User: The target is a thioesterase domain-containing protein from Penicillium salamii, possibly a single domain of it.

Target sequence: MVMHLGSDVCSHPGVVHGGLLATLLDESFAWCCFPRFPKRVGVTANLSVDYRAPALADSYFLLNAEIVKLEGRKAWLEGRIETLEAGGADSTLIAEAHALFVEPKQADGLGGVYLT

Starting minibinder sequence: LHLLKLKGGIYMIALPPDDDLSDKDKKKYSNYMAYHYMNLLKKSNLSPKDKKTMKKMFELYVIILKKKGYSTEKYKKIIKYLSQ

Predicted complex (target, then binder):
Amino acid sequence: MVMHLGSDVCSHPGVVHGGLLATLLDESFAWCCFPRFPKRVGVTANLSVDYRAPALADSYFLLNAEIVKLEGRKAWLEGRIETLEAGGADSTLIAEAHALFVEPKQADGLGGVYLT
Amino acid sequence: LHLLKLKGGIYMIALPPDDDLSDKDKKKYSNYMAYHYMNLLKKSNLSPKDKKTMKKMFELYVIILKKKGYSTEKYKKIIKYLSQ
Repeated sequence: MVMHLGSDVCSHPGVVHGGLLATLLDESFAWCCFPRFPKRVGVTANLSVDYRAPALADSYFLLNAEIVKLEGRKAWLEGRIETLEAGGADSTLIAEAHALFVEPKQADGLGGVYLT
Repeated sequence: LHLLKLKGGIYMIALPPDDDLSDKDKKKYSNYMAYHYMNLLKKSNLSPKDKKTMKKMFELYVIILKKKGYSTEKYKKIIKYLSQ
């Protein structure tokens, strides 16, 4: 996912909120794994984010997410956010994440809350 | 699907999946998505500032598409539209 994050989403002047980075990772993981579940829905069971560098406002970023294991009703994901620069061999790692998503066994209302 | 998001100080363009698609299927995917993105951009009523931001985002996106072996021909029209 190619992203631009503006000054309106900062926790400190010029620095993007870490909670937003986690939310973007969580949403990107859902987009990766929901289609792989029979019911097309899942919930986050675990999200772990390591912040490696500050994300500066008014900058461009690349978010990569992938499924690393899919077993039954469980999907394990890995993701990262990096700086993105034109002609750029030099990116900076902003965040790394791991997640576990689970398809609910029963049809509860939580899986249907997302408009997906 | 949130393939393109243009609100709240957040601008996003979804990458194609890392699938082992043929060159023909990659071209079909690229052309379909470019058509979809153009329609969304026209509906979004972008400010001149937002057009400038989106233009740079699509320029960066095209670089990534080329590295992944996706066709970028139809994205030239998007960049031209955002340059107006």

Where do they meet?

Expert: The binder's second strand and the loop before it pair with target V2, H4 and G6 through backbone hydrogen bonds. Its second helix covers target V2, H4, Y60 and the L84 to A86 loop, while its N-terminus rests on target W31. Every structure and outcome here is a prediction, with no measured binding behind it.

User: What happens with G9V, I10E and K56L in the binder?

Expert: Loop residue G9 bonds to the backbone of target G6, strand residue I10 contacts target L5, V9 and L20, and helix residue K56 lies against target Y60. Predicted affinity falls sharply, and the mutant cannot be placed reliably. Putting a charge in the hydrophobic patch around binder I10 is a plausible cause, though the other substitutions may contribute.

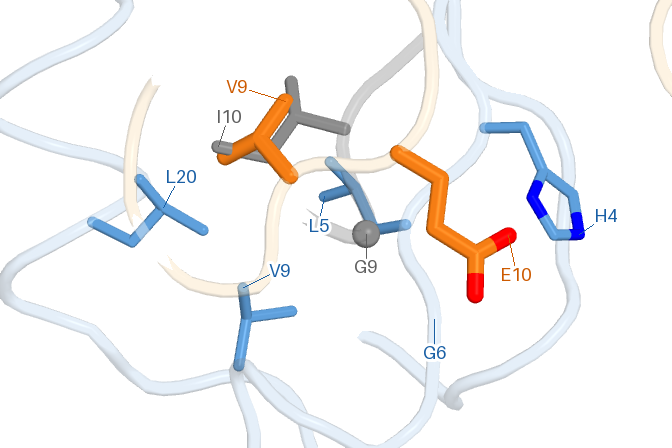
Binder I10E and G9V near target H4, L5, G6, V9 and L20, with old side chains gray, new ones orange and target residues blue. Dashes in these pictures mark polar contacts in a single prediction; the discussion ignores those that don't recur across predictions.

User: What about T53N and L60R?

Expert: Both sit in the second helix, T53 against target H4 and L60 against target Y60, L84, E85 and A86. The pair is predicted to be very damaging. No dependable complex emerges, perhaps because charged arginine suits that largely nonpolar patch poorly.

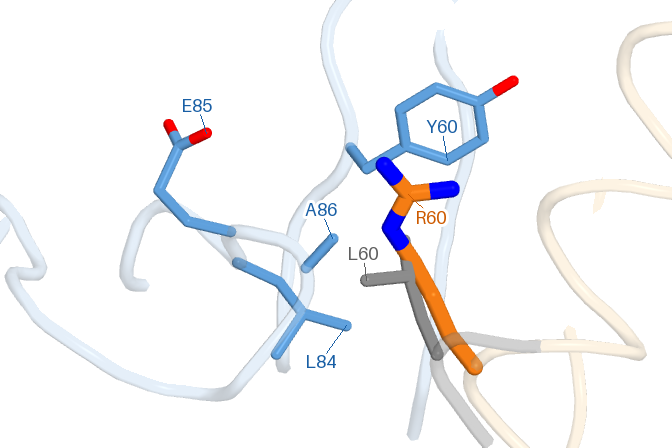
Binder L60R beside target Y60, L84, E85 and A86.

User: And L15Y with L60V?

Expert: L15, in the loop after the second strand, touches target M1 and L62, while L60 spans target Y60 and L84 to A86. By the model, this mutant is far less likely to bind, and its placement is uncertain. Valine may be too short for the gap, or tyrosine's hydroxyl may be awkward among nonpolar neighbors.

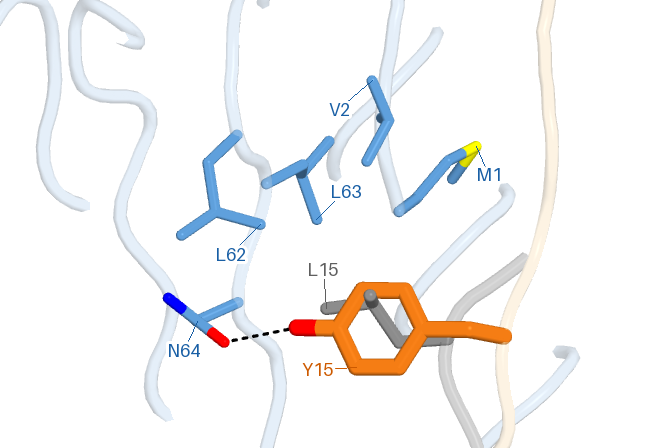
Binder L15Y with target M1, V2 and L62 to N64.

User: How do H2F, G8W and T53I fare?

Expert: In the binder's loops, H2 rests on target W31 and G8 grazes target V9; T53 meets target H4. The set is predicted to be tolerated, without clear gain, so the starting design remains the incumbent, the best so far. Binder F2 keeps target W31, W8 only brushes target D8 and V9, and I53 adds target Y60. Extra hydrophobic bulk apparently does not guarantee an advantage.

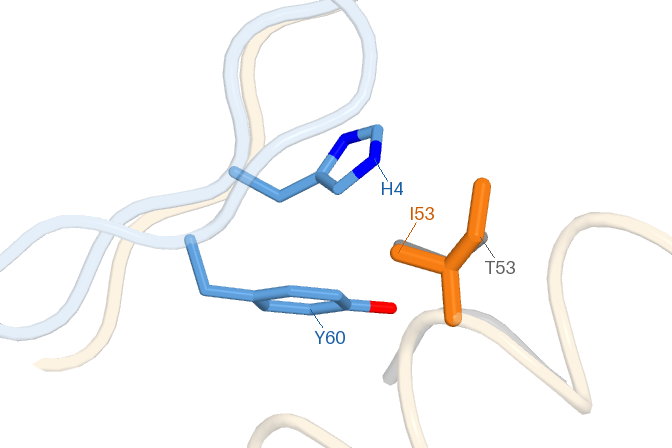
Binder T53I beside target H4 and Y60.

User: What do Y11S, M12W and K56F do?

Expert: On the pairing strand, Y11 lies against target H4 and bonds to its backbone, and M12 contacts target M1 and M3. K56 touches target Y60. Predicted affinity decreases steeply, leaving no trustworthy arrangement. Tryptophan may crowd the interface and serine may weaken the strand, but their effects cannot be separated.

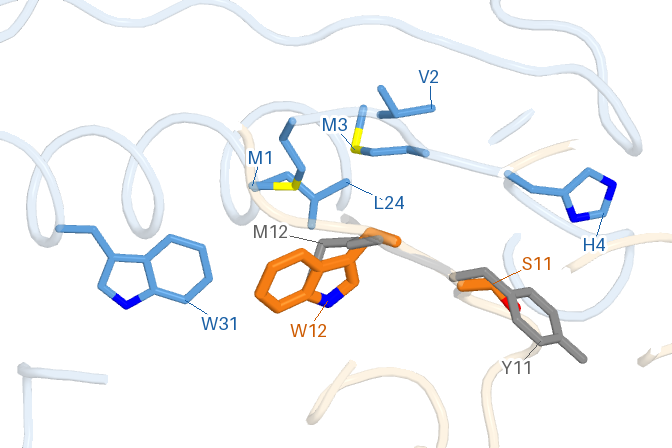
Binder M12W and Y11S among target M1 to H4, L24 and W31.

User: What about A14P and L60F?

Expert: Loop residue A14 skims target M1, and L60 contacts target Y60 and L84 to A86. Predicted affinity rises, making this mutant the incumbent. Both new residues keep the same partners, although binder I64 leaves target L84. Phenylalanine may fill the patch more fully, and proline may stiffen the loop.

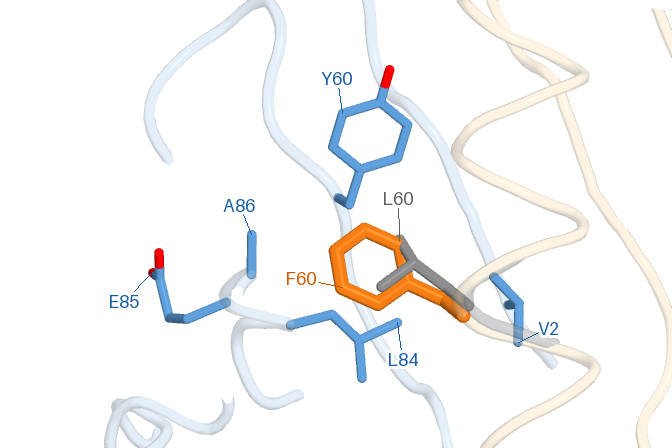
Binder L60F with target V2, Y60 and L84 to A86.

User: On that background, how do L1V, T53S and I64Y fare?

Expert: L1 grazes target W31, T53 meets target H4, and I64, in the second helix, now touches target L62. The combination is predicted to be very harmful. With no reliable complex to inspect, crowding by the larger tyrosine is only a guess.

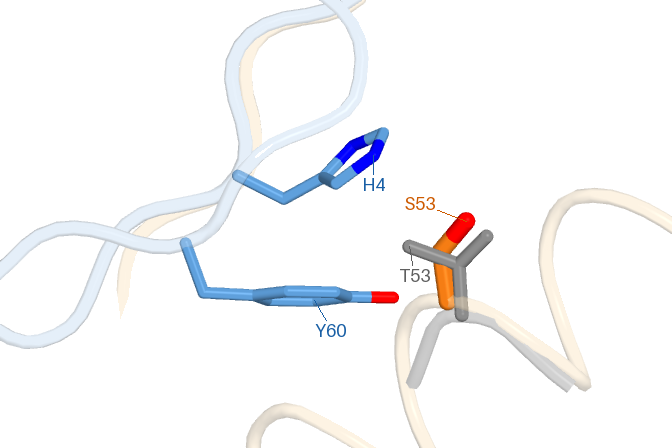
Binder T53S beside target H4 and Y60.

User: And L21D with N39I?

Expert: Neither L21, in a loop, nor N39, in the first helix, touches the target consistently. Predicted affinity is about unchanged, and the incumbent stays. The replacements also make no lasting contact, which probably explains the indifference.

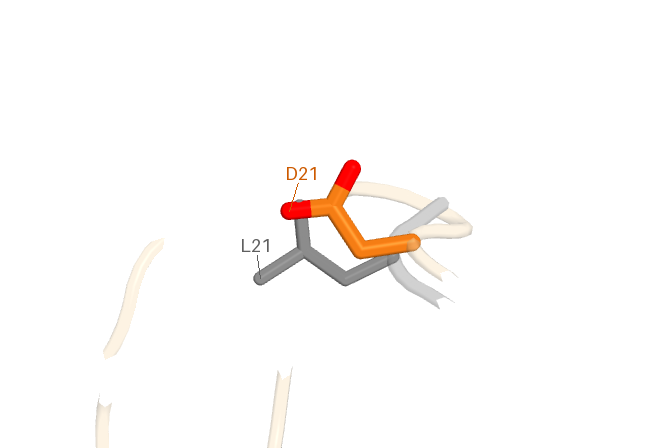
Binder L21D, with no target residue near enough to draw.

User: What happens with G8K and T53I?

Expert: G8 lightly brushes target D8 and V9, and T53 contacts target H4. The pair is predicted to be advantageous, and both are carried forward. Binder K8 settles against target D8, while I53 reaches target H4 and Y60. Lysine may benefit from the opposite charge, although no salt bridge appears. Isoleucine offers more nonpolar surface, but the earlier mutant containing it shows no gain, so credit is uncertain.

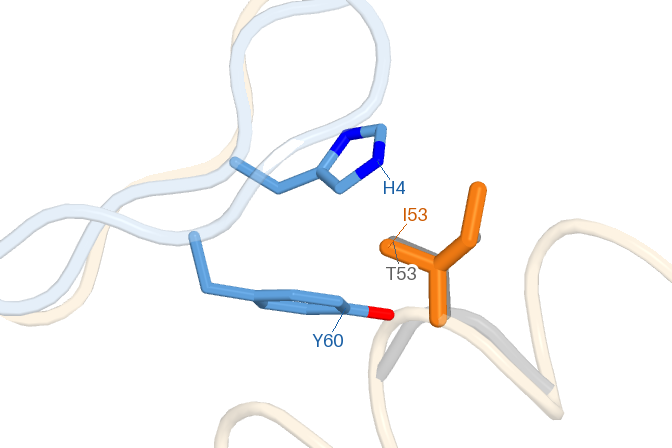
Binder T53I with target H4 and Y60.

User: What about Y11F and L40E?

Expert: Y11 bonds to the backbone of target H4, while L40, in the first helix, has no stable partner on the target. By the model, the mutant is more likely to bind, and it becomes the incumbent. Binder F11 keeps the backbone bond and E40 stays out of the interface, so the contacts do not explain the gain.

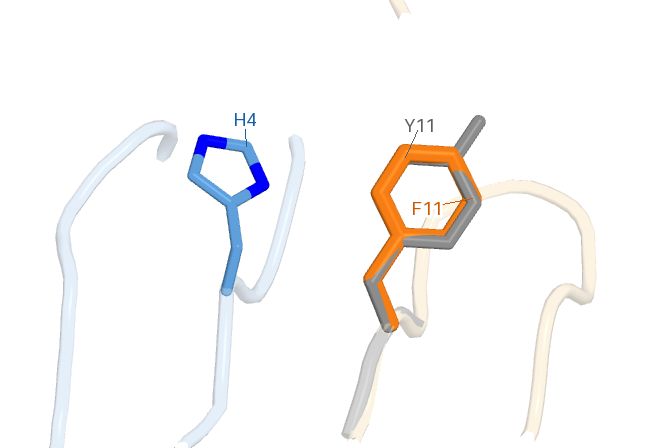
Binder Y11F beside target H4.

User: How do K5S and F60T fare?

Expert: K5, in the first strand, forms a salt bridge with target E27, and F60 covers target Y60 and L84 to A86. Predicted affinity falls a long way. The bridge disappears, T60 retains only target L84, and binder I64 loses target L62. Losing the charge pair and shrinking the hydrophobic contact could both matter.

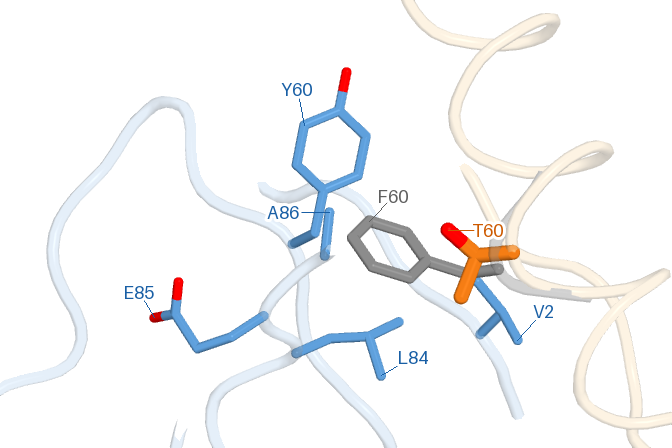
Binder F60T near target V2, Y60 and L84 to A86.

User: And I53R, M57I and F60E?

Expert: Along the second helix, I53 touches target H4 and Y60, M57 target V2 to H4 and Y60, and F60 target Y60 and L84 to A86. These substitutions are predicted to be severely damaging. Binder R53 trades target Y60 for a salt bridge with target D58, I57 keeps its partners, and E60 holds only target L84. Binder Y61 and I64 lose target V2 and L62, respectively. The new bridge seemingly cannot replace so much nonpolar contact.

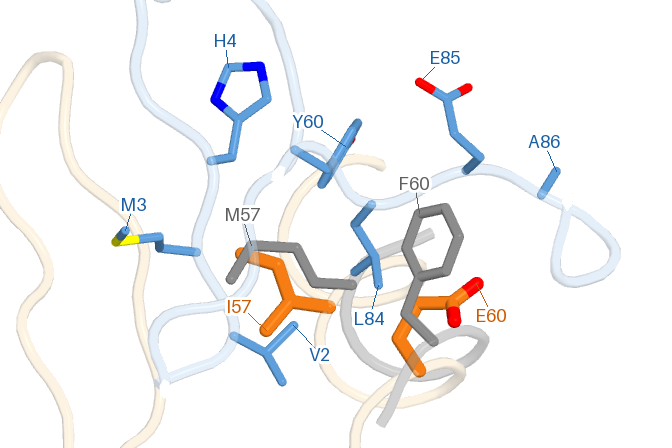
Binder M57I and F60E with target V2 to H4, Y60 and L84 to A86.

User: What do G9S and F60L do?

Expert: G9 makes its backbone bond to target G6, and F60 sits against target Y60 and L84 to A86. Predicted affinity decreases. Binder S9 keeps that bond, contacts target G6 and D8, and hydrogen-bonds to the latter. L60 keeps the same partners, and binder F11 gains side contact with target H4, but I53 loses target Y60. Leucine's smaller surface may outweigh the additions, or the loop may prefer glycine's flexibility.

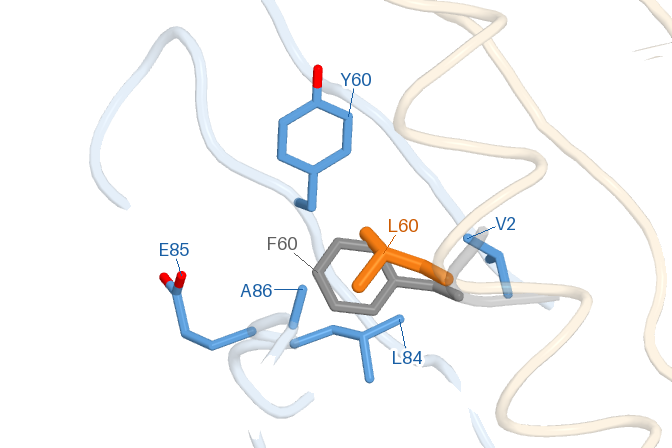
Binder F60L beside target V2, Y60 and L84 to A86.

User: What if F60L comes with Y61I?

Expert: F60 covers that same patch, and its helix neighbor Y61 rests on target V2. This pair is predicted to be harmful. Both replacements keep their partners, but binder L15 and I64 leave target L62 for target V2 and L84, respectively. Smaller side chains may let the binder settle less snugly.

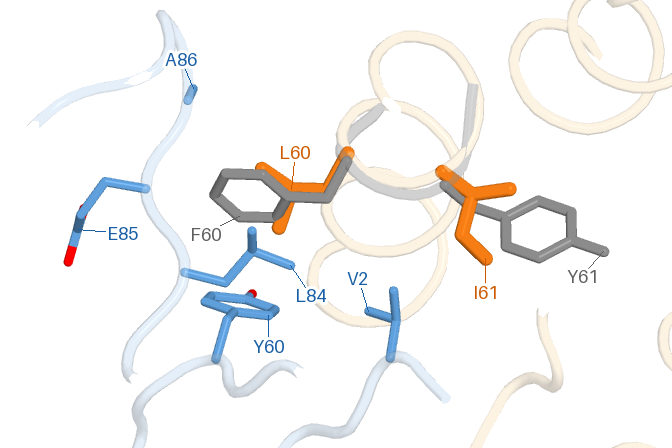
Binder F60L and Y61I near target V2, Y60 and L84 to A86.

User: What about L1H and Y61F?

Expert: L1 only skims target W31, and Y61 contacts target V2. The substitutions are predicted to be harmless but bring no clear gain, so neither is kept. Binder H1 lies more fully against target W31, and F61 still meets target V2, suggesting that the tyrosine hydroxyl is dispensable.

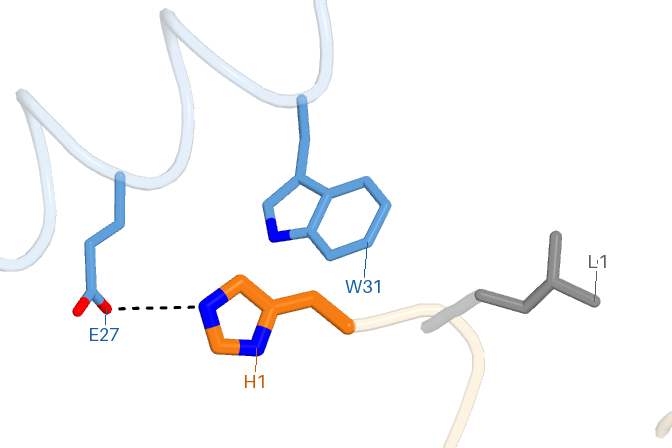
Binder L1H near target E27 and W31, with the old binder overlaid on the new pose.

User: How do L15F, D19L and Y37F fare?

Expert: L15 contacts target M1 and L62, whereas loop residue D19 and first-helix residue Y37 have no regular target partner. Predicted affinity increases, and all three join the incumbent. Binder F15 keeps both partners and adds target V2 and a backbone hydrogen bond to target W31. L19 grazes target P35, and F37 stays clear. Binder L3 and P14 now lie against target W31, and P14 against target M1, though I10 loses target L5. The ring may reseat the loop, but its effect is not isolated.

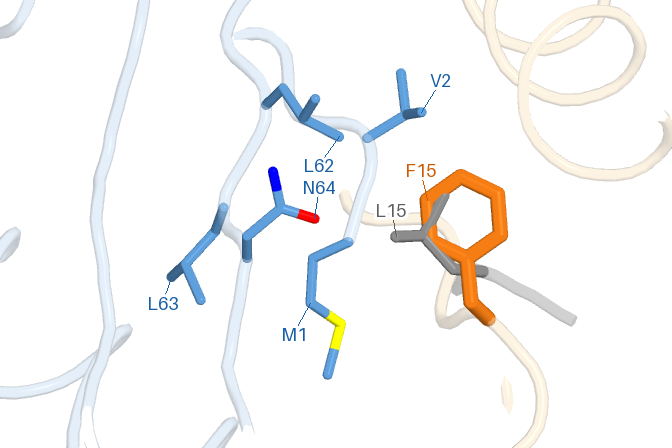
Binder L15F with target M1, V2 and L62 to N64.

User: And K8G, P17D and Y61M?

Expert: K8 touches target D8, loop residue P17 rests on target W31 and P35, and Y61 meets target V2. The model makes this mutant much less likely to bind. Binder G8 merely brushes target V9, D17 has no lasting contact, and M61 keeps target V2. Binder I10 regains target L5, but L3 and P14 lose target W31, and F15 loses target V2. Aspartate may pull the loop off a nonpolar surface, compounding the loss of lysine.

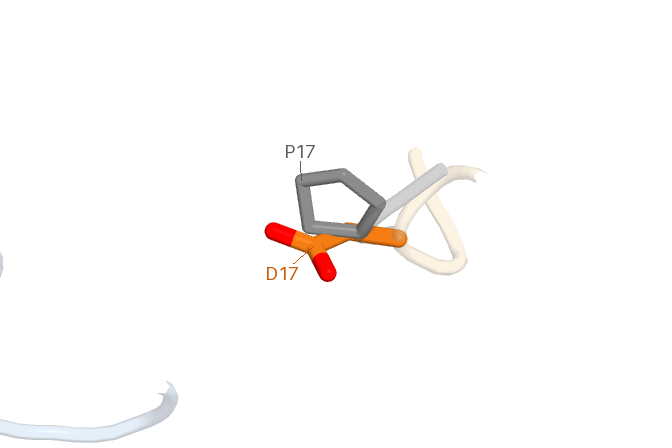
Binder P17D, with the old binder overlaid on the new pose and no target residue near enough to draw.

User: Which design is best overall?

Expert: It is the incumbent carrying G8K, Y11F, A14P, L15F, D19L, Y37F, L40E, T53I and L60F. Its predicted affinity is far above that of the start, and its interface is modelled with confidence.

Final sequence: LHLLKLKKGIFMIPFPPDLDLSDKDKKKYSNYMAYHFMNELKKSNLSPKDKKIMKKMFEFYVIILKKKGYSTEKYKKIIKYLSQ

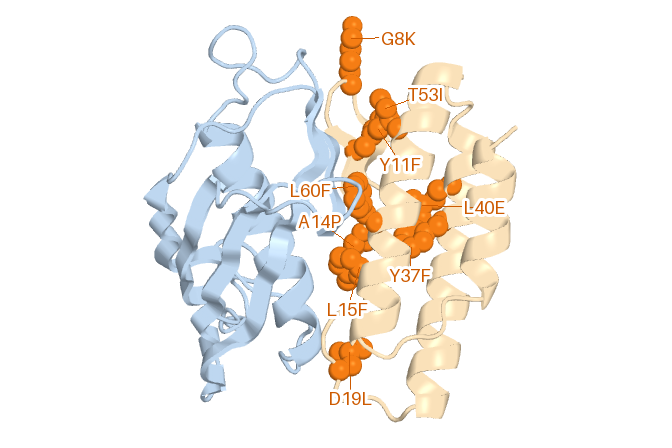
The whole final complex, with the target pale blue, the binder pale orange and side chains that differ from the start as orange spheres.

User: What does this target want from a binder?

Expert: The predictions favor a paired strand flanked by hydrophobic contacts, though every mutant combines substitutions, so individual preferences are inferences. Binder G9, F11 and I13 bond to the backbone of target G6, H4 and V2. Nonpolar I10 covers target V9 and L20, and M12 covers target M1, M3 and L24.

On the binder's helix, they favor phenylalanine at 60 against target Y60 and L84 to A86, nonpolar I53, M57 and I64 alongside, and an aromatic ring at 61 over target V2. In the binder's loop, P14, F15 and P17 suit the surface formed by target M1, W31, P35 and L62. Binder lysines at 5 and 8 face acidic target E27 and D8.

The predictions argue against smaller or charged residues at binder position 60, acidic ones at 10 or 17, polar replacements at 53, tryptophan at 12, and giving up glycine at 9 or lysine at 5.